The starting design is a 124-residue nanobody that lays its CDR3 along a strand of a NIPSNAP domain-containing protein from Actinomycetes, while CDR2 leans against a neighbouring helix and loop. All structures and binding effects here come from computation, and none has been measured.

Target: MSTVQLRRYQVKSGEMEGFVERWHLVLPARQQYGFEVLFAFVDRSTNQFVWAVSYEGDSDDFDAAEKRLMESPEGAAIRAEYQAADHRGRLPVELLDDMFITKVDVLHQIWPTT

Starting nanobody: QVQLVESGGGLVQPGGSLRLSCAASGFTIDNSIIAWFRQAPGKEREGVSWLGIENGIATYVDSVKDRFTISRHNANNTVYLQMNMLKPEDTAIYYCAAIDLQKRGDRIRIENYWGQGTQVTVSS

The two are predicted to dock like this:
């Protein structure tokens, strides 16, 4: 059983490339703590960045793992990147208008069926 | 009627100190990332310092590190920038900013609030 967190970010006009570059910098620490990126893509028609991560377990297992990550030395690197300004003095969150973050439990595969 | 109002700017000699204050109204700063920006004459506005939510980490650009200290007092809804060992290149209009993360269910709306600025001049 896995828990999936789906994230959809509304990115400000002209900021997508910079946002994606910064997104890559935090990815290794998540992977080291058992989070698997299921997909990450850009929707150019809406200027959204959409990605999902999974963790094996239920929602409480997911939350506990995220807490372990954020309290770890590797989590410190994530927090440092979220607080690092770009060349114009902007944090990653300043490149966004909105974030939509939804957690779902993935109990079984619906497609394909074998 | 969200407002950020800076105060404490002025003229100071090189090596001097100033303490900037930023009073917030119309929202609480508890869940905001707090920042100070500055704009020197003829230059683009640049970030100076950031302070994370709650007991967040303070970050500074290299040019002000160890001289400037950002802080917040959430009970008074106020942000501070302590500026020590001031140099002529610190001369600028200083702006307080709040990056407010507004959670509504699964949506987090990101609102940037800006003050009108306070002038800091470092000159002999």
């Amino acid at each position: 059983m896995s828990t999936v967190q789906l994230r959809r970010y509304q990115v400000k006009s002209g900021e997508m490339e910079g946002f994606v570059e910064r997104w890559h910098l935090v990815l290794p620490a998540r992977q080291q703590y058992g989070f698997e990126v299921l997909f990450a893509f850009v929707d150019r028609s809406t200027n959204q960045f959409v990605w999902a991560v999974s963790y094996e377990g239920d929602s409480d297992d997911f939350d506990a793992a995220e807490k372990r990550l954020m309290e770890s030395p590797e989590g410190a690197a994530i927090r440092a990147e979220y607080q690092a300004a770009d060349h114009r003095g902007r944090l990653p969150v300043e490149l966004l208008d909105d974030m939509f973050i939804t957690k779902v439990d993935v109990l079984h595969q619906i497609w394909p069926t074998t | 009627q969200v407002q950020l109002v800076e105060s404490g700017g002025g003229l100071v000699q090189p090596g001097g100190s100033l303490r900037l204050s930023c009073a917030a109204s119309g929202f609480t700063i508890d869940n905001s990332i707090i920042a100070w920006f500055r704009q020197a004459p003829g230059k683009e506005r640049e970030g100076v310092s950031w302070l994370g939510i709650e007991n967040g980490i303070a970050t500074y650009v290299d040019s002000v590190k160890d001289r400037f200290t950002i802080s917040r007092h959430n009970a008074n809804n106020t942000v501070y920038l302590q500026m020590n060992m001031l140099k002529p290149e610190d001369t600028a209009i200083y702006y307080c900013a709040a990056i407010d993360l507004q959670k509504r269910g699964d949506r987090i709306r990101i609102e940037n609030y800006w003050g009108q600025g306070t002038q800091v001049t470092v000159s002999s």

Numbering runs sequentially along each chain, without an antibody scheme. In CDR3, D106, I108 and I110 pair backbone to backbone with the target's I101, M99 and D97, and R107 forms a salt bridge to the target's D98. Nearby, the binder's I33, F37 and W50 cover the target loop around G89 and L91, and its I57 rests on the helical Q83.

The first variant, I57→V, is predicted to bind about as well as the starting design, our incumbent. Shortening this CDR2 side chain leaves it only grazing the target's Q83, so that contact seems to be worth little here.

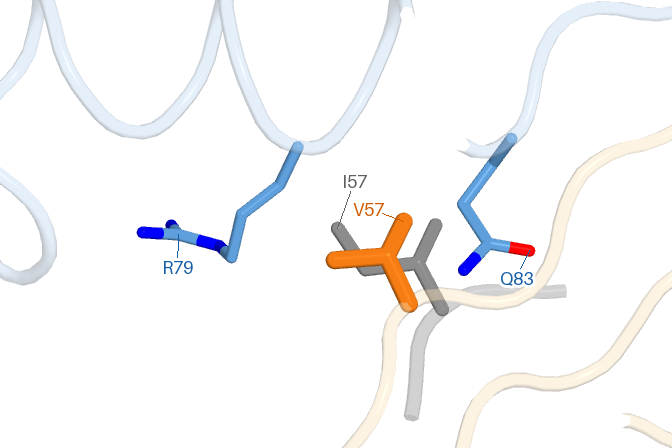
I57→V near the target's R79 and Q83, with the old side chain gray, the new one orange and target residues blue. Here and below, any dashes link polar atoms that lie close in one sampled model; the text counts only contacts that most of the models share.

Modelling places G52→D level with the incumbent. The CDR2 glycine only brushes the target's Q83, and the aspartate finds no lasting partner. The binder's W50 gains a hydrogen bond to the target's E94, without evident benefit.

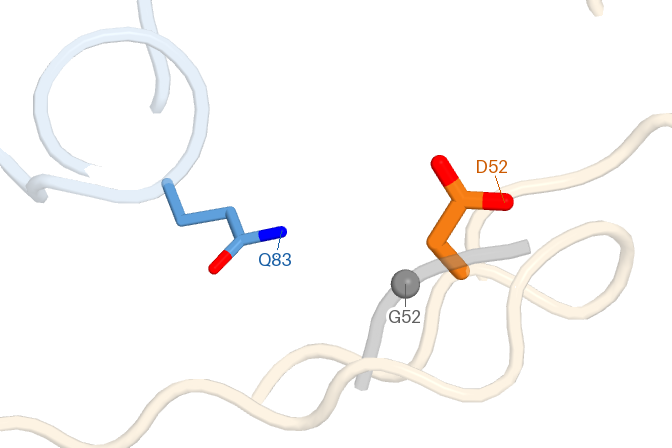
G52→D beside the target's Q83.

Make D106→R, and predicted binding goes down. The aspartate lies against the target's I101 and T102 and hydrogen-bonds to both. With arginine the complex cannot be placed reliably, so we cannot see what gives way.

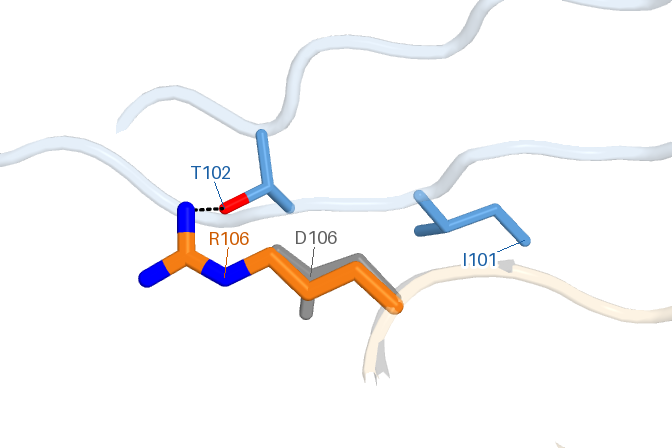
D106→R with the target's I101 and T102.

Computed binding by T59→V/R109→V/I110→E trails the incumbent's by a wide margin, and the pose becomes uncertain. T59 and R109 make only glancing contacts, whereas I110 nestles among the target's V93, L96 and M99. A carboxylate in that greasy site, close to the target's D97 and D98, is the likeliest problem, though it is not tested alone.

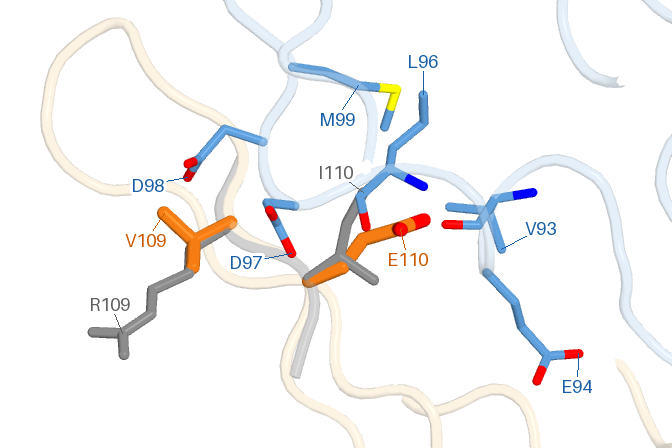
I110→E and R109→V, overlaid on the earlier pose, with the target's V93, E94 and L96 through M99.

I99→R/R107→Y is predicted to be a much poorer binder than the incumbent. The binder's I99 leans on the target's E94, while R107 pairs with D98 and lies on F100. Tyrosine cannot keep that salt bridge, but with no dependable pose the loss could come from either mutation.

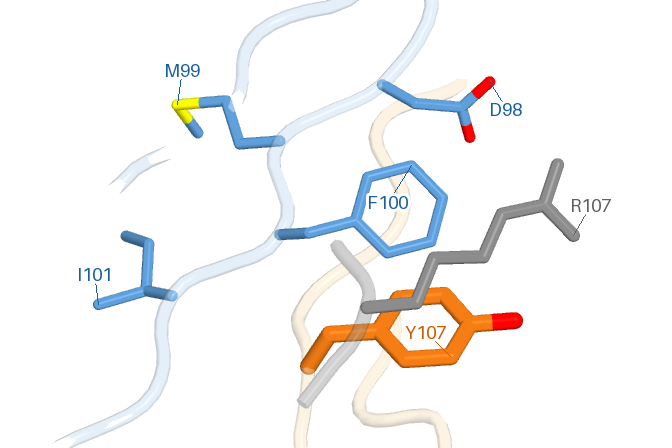
R107→Y, overlaid on the earlier pose, with the target's D98 through I101.

The calculation puts L101→S/I110→Y far below the incumbent, again without a trustworthy pose. The binder's L101 has no stable target contact, so suspicion falls on tyrosine crowding the site that I110 fills. An effect of serine on the shape of CDR3 remains possible.

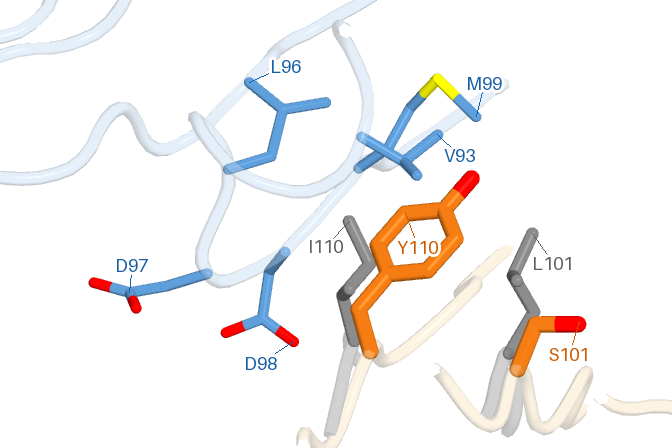
I110→Y and L101→S, with the target's V93 and L96 through M99.

With W50→F/R107→I/R109→L, expected binding falls sharply and the docking is unresolved. The variant shrinks the ring covering the target's A85, G89 and L91 and removes both arginines near the target's D98. Either change could plausibly be costly.

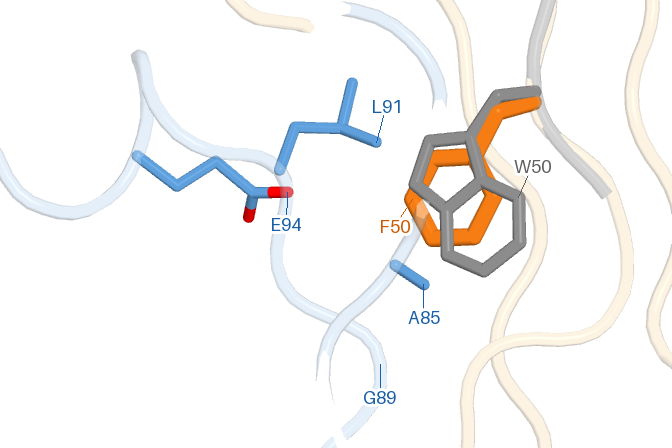
W50→F, overlaid on the earlier pose, with the target's A85, G89, L91 and E94.

Predicted binding by R107→N/I110→Y falls well short of the incumbent's, with no settled pose. Asparagine gives up the charge pairing with the target's D98. Tyrosine at 110 has now accompanied a large loss with different partner mutations, which strengthens the case against it.

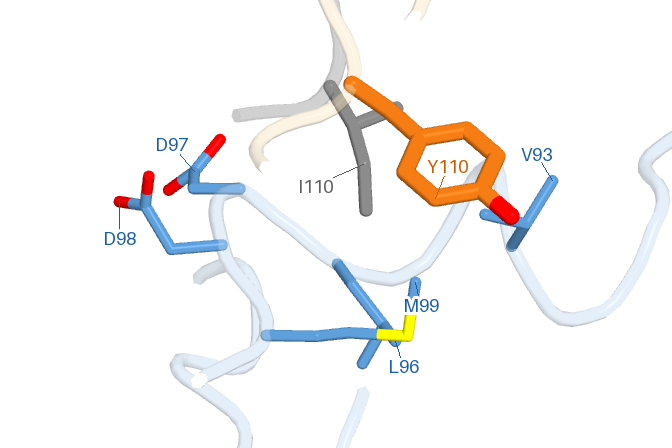
I110→Y, overlaid on the earlier pose, with the target's V93 and L96 through M99.

I57→F/D106→N is modelled to bind about as well as the incumbent. The phenylalanine reaches the target's A80 as well as Q83, and the binder's T59 gains a hydrogen bond to the Q83 backbone. N106 keeps its backbone pairing with the target's I101 but loses T102. Gains and losses may cancel, and the starting design stays.

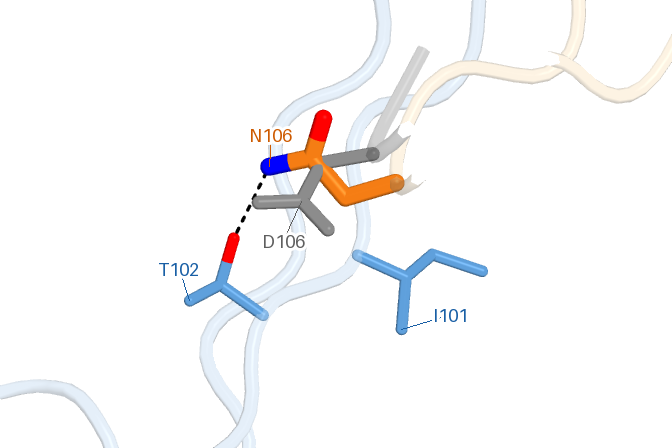
D106→N with the target's I101 and T102.

Computation ranks D106→N/R107→H/N112→E above the incumbent. N106 hydrogen-bonds to the target's I101 and T102. H107 trades the D98 salt bridge for a hydrogen bond and still lies on F100, while the binder's R109 takes up the salt bridge and bonds to the D97 backbone. Position 112, previously peripheral, now forms salt bridges to the target's K12 and R90, despite the like charge of the target's E94 nearby. Better charge pairing is a reasonable explanation, though no single mutation can claim it. All three are carried forward.

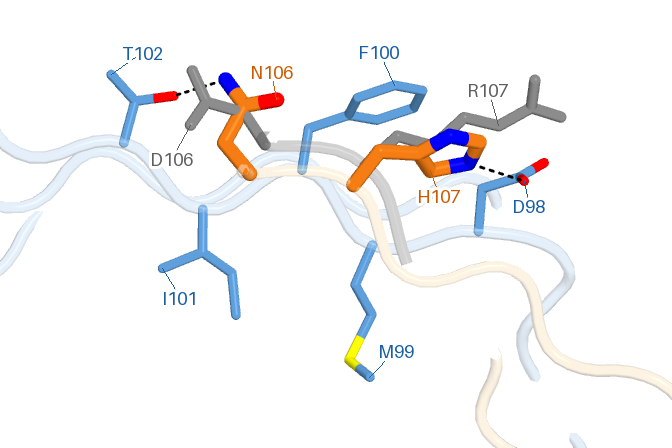
D106→N and R107→H along the target's D98 through T102.

Introduce I57→V/I108→F into this new incumbent, and predicted binding drops. V57 loses touch with the target. F108 keeps the backbone pairing with the target's M99 and reaches I101, but the hydrogen bonds from N106 to T102 and from R109 to D97 disappear. Since I57→V was neutral earlier, I suspect the ring disturbs the fit along the strand.

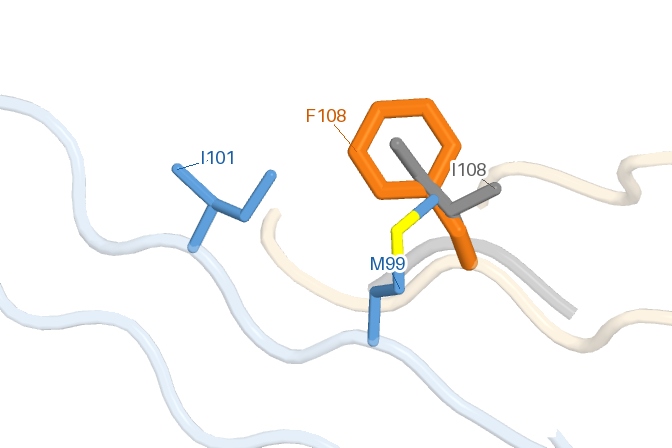
I108→F against the target's M99 and I101.

Modelled binding by N106→K resembles the incumbent's. Lysine preserves the backbone bond to the target's I101 and lies along F100 and T102, perhaps offsetting the lost T102 hydrogen bond and small losses at the binder's R109 and E112. Positive charge is thus tolerated here, at least in this background, and is unlikely to be the whole explanation for the arginine result. N106 stays.

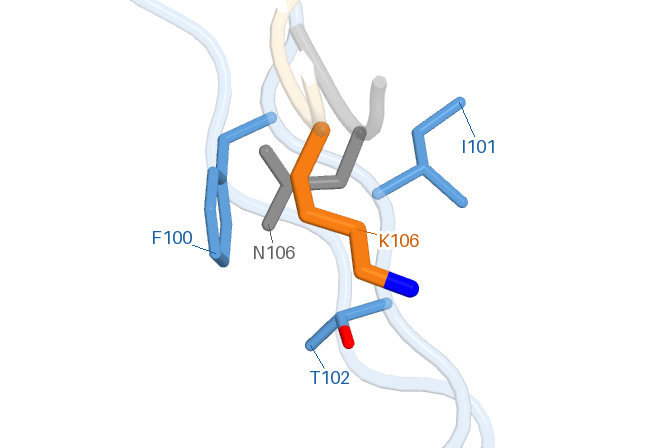
N106→K with the target's F100, I101 and T102.

G52→F is predicted to be a far better binder than the incumbent. Where glycine offered no side chain, the ring rests on the target's Q83 and L91. The surroundings adjust: the binder's G47 pairs with the G89 backbone, F37 shifts from G89 to R90, and W50 hydrogen-bonds to E94, although E112 loses its R90 salt bridge and I110 its contact with D98. Aspartate did nothing at this position, so the gain probably comes from filling a gap with nonpolar surface. This becomes the incumbent.

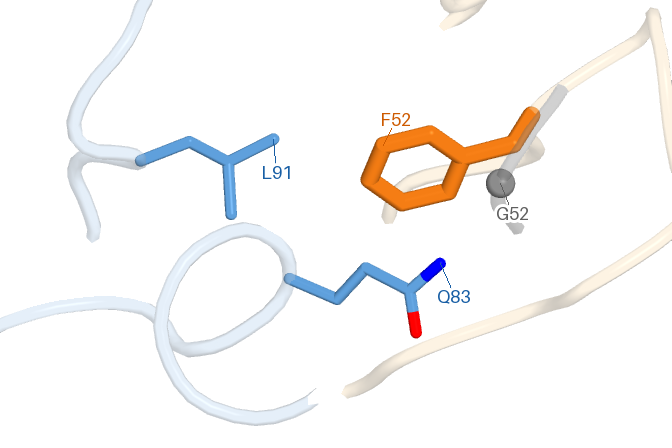
G52→F with the target's Q83 and L91.

Modelling sets I33→F/I110→L far below the incumbent. In CDR1, F33 reaches the target's V93 as well as L91, and L110 keeps the isoleucine's partners and adds D98. E112 even regains R90, but the binder's G47 and W50 lose their hydrogen bonds to G89 and E94. The altered shapes may push the loop-facing surface out of position; the contacts only partly explain so large a loss.

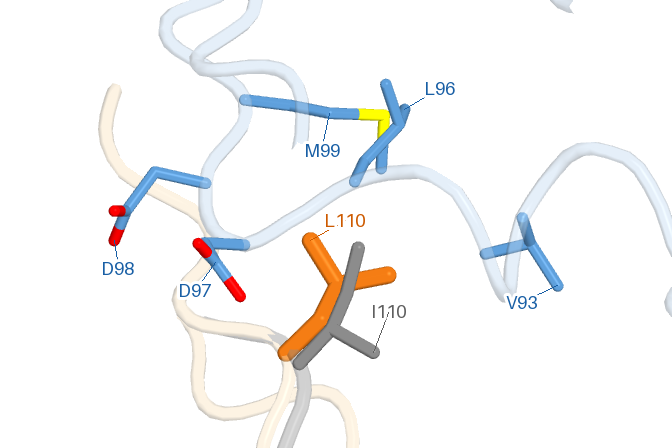
I110→L among the target's V93 and L96 through M99.

If you make F52→N/H107→R, expected binding goes down steeply. R107 restores its salt bridge with the target's D98, but N52 leaves L91 and scarcely reaches Q83, and the G47 backbone bond to the target's G89 goes. Given what the ring brought on its own, its removal is probably the main cost.

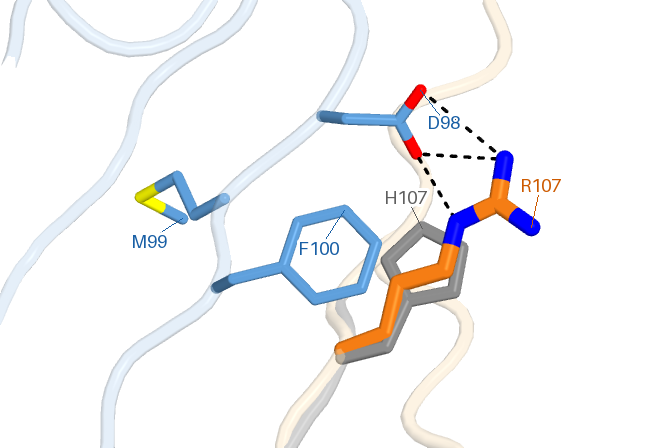
H107→R with the target's D98, M99 and F100.

Computed binding by I33→R/R109→M/I110→K lags far behind the incumbent's. R33 all but leaves the target's L91, and M109 forfeits the D98 salt bridge. K110 still touches V93 and bonds to the L96 backbone, but loses M99 and the pairing with D97. Contacts from the binder's F37, G47 and T59 also go. Charged side chains seem ill suited to these nonpolar patches, though the mutations cannot be separated.

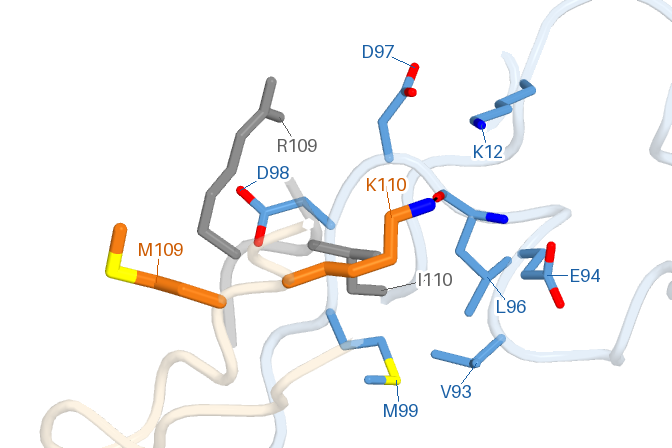
I110→K and R109→M with the target's K12, V93, E94 and L96 through M99.

N55→D/I57→V is predicted to bind better than the incumbent. In CDR2, N55 only skims the target's Q83, whereas D55 hydrogen-bonds to it, as suits a carboxylate facing an amide. V57 keeps the isoleucine's contact with Q83. Valine alone was neutral in the starting design, which points to the aspartate without proving it. Both are carried forward.

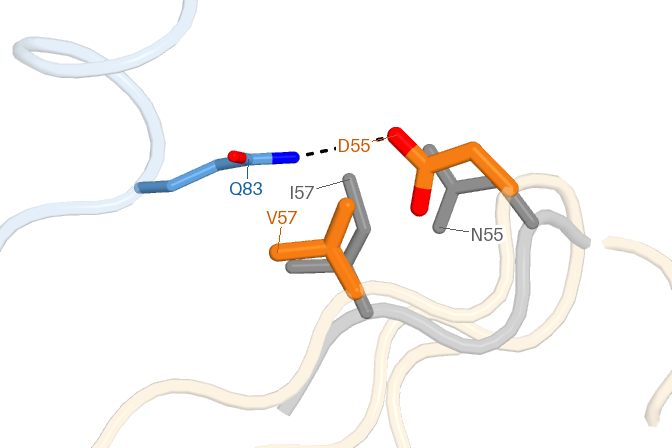
I57→V and N55→D around the target's Q83.

The prediction for K103→D is level with the incumbent. Neither side chain at this CDR3 position engages the target consistently, which presumably explains why reversing the charge matters so little.

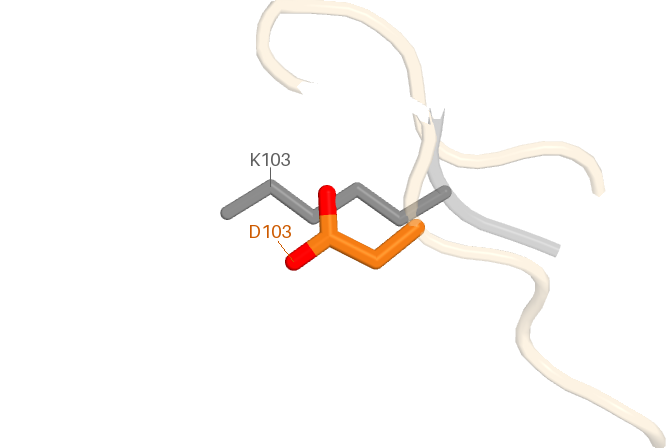
K103→D, with no target residue close enough to draw.

Make I53→T/K103→D, and predicted binding stays put. Position 53 in CDR2, like 103, has no persistent target contact before or after, and neither mutation is kept.

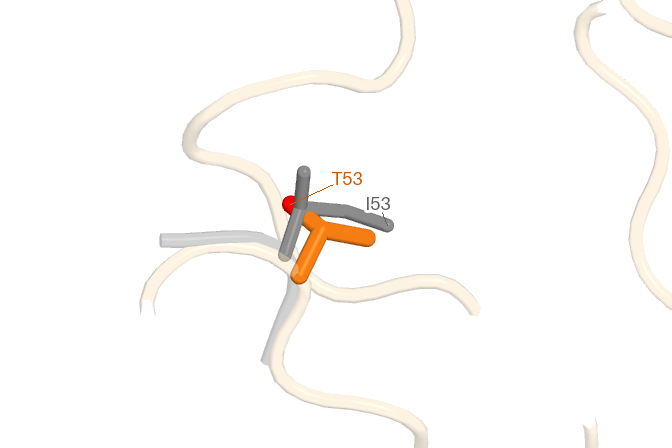
I53→T, with no target residue close enough to draw.

The best design overall is therefore G52→F/N55→D/I57→V/D106→N/R107→H/N112→E. It has a confidently modelled interface and is predicted to bind far better than the starting nanobody.

Final nanobody: QVQLVESGGGLVQPGGSLRLSCAASGFTIDNSIIAWFRQAPGKEREGVSWLFIEDGVATYVDSVKDRFTISRHNANNTVYLQMNMLKPEDTAIYYCAAIDLQKRGNHIRIEEYWGQGTQVTVSS

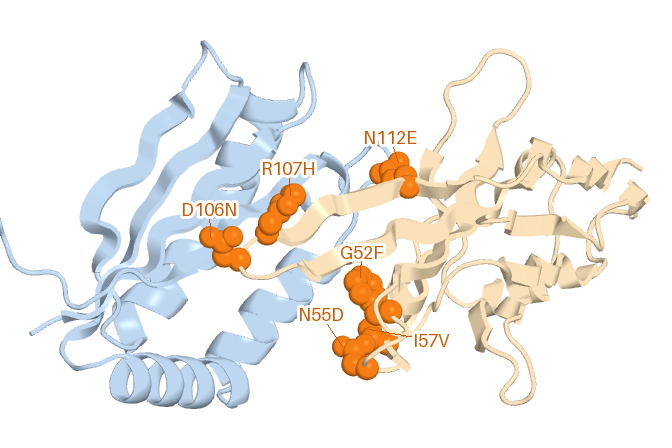
The final complex, with the target pale blue, the binder pale orange and side chains that differ from the start as orange spheres.

For this target, the predictions favor a CDR3 that pairs with the D97 to I101 strand through the backbones of binder positions 106, 108 and 110. They favor keeping isoleucine at 108 and especially at 110, against the target's V93, L96 and M99, while 106 accepts aspartate, asparagine or lysine. Polar partners belong alongside: H107 and R109 for the target's D98, and E112 for its K12.

On the helix and loop, they favor nonpolar cover of the target's L91 by the binder's I33, W50 and F52, with the ring at 52 the clearest single gain. F37 and G47 hold the target loop, and D55 and T59 supply hydrogen bonds to the target's Q83. Position 57 is permissive, and 53 and 103 appear to matter little. The models argue against arginine at 106 and, with the caveat that these were tried only in combinations, against replacing I110 even with leucine, adding bulk or charge at 33, enlarging 108, or stripping the target's D98 of its partners.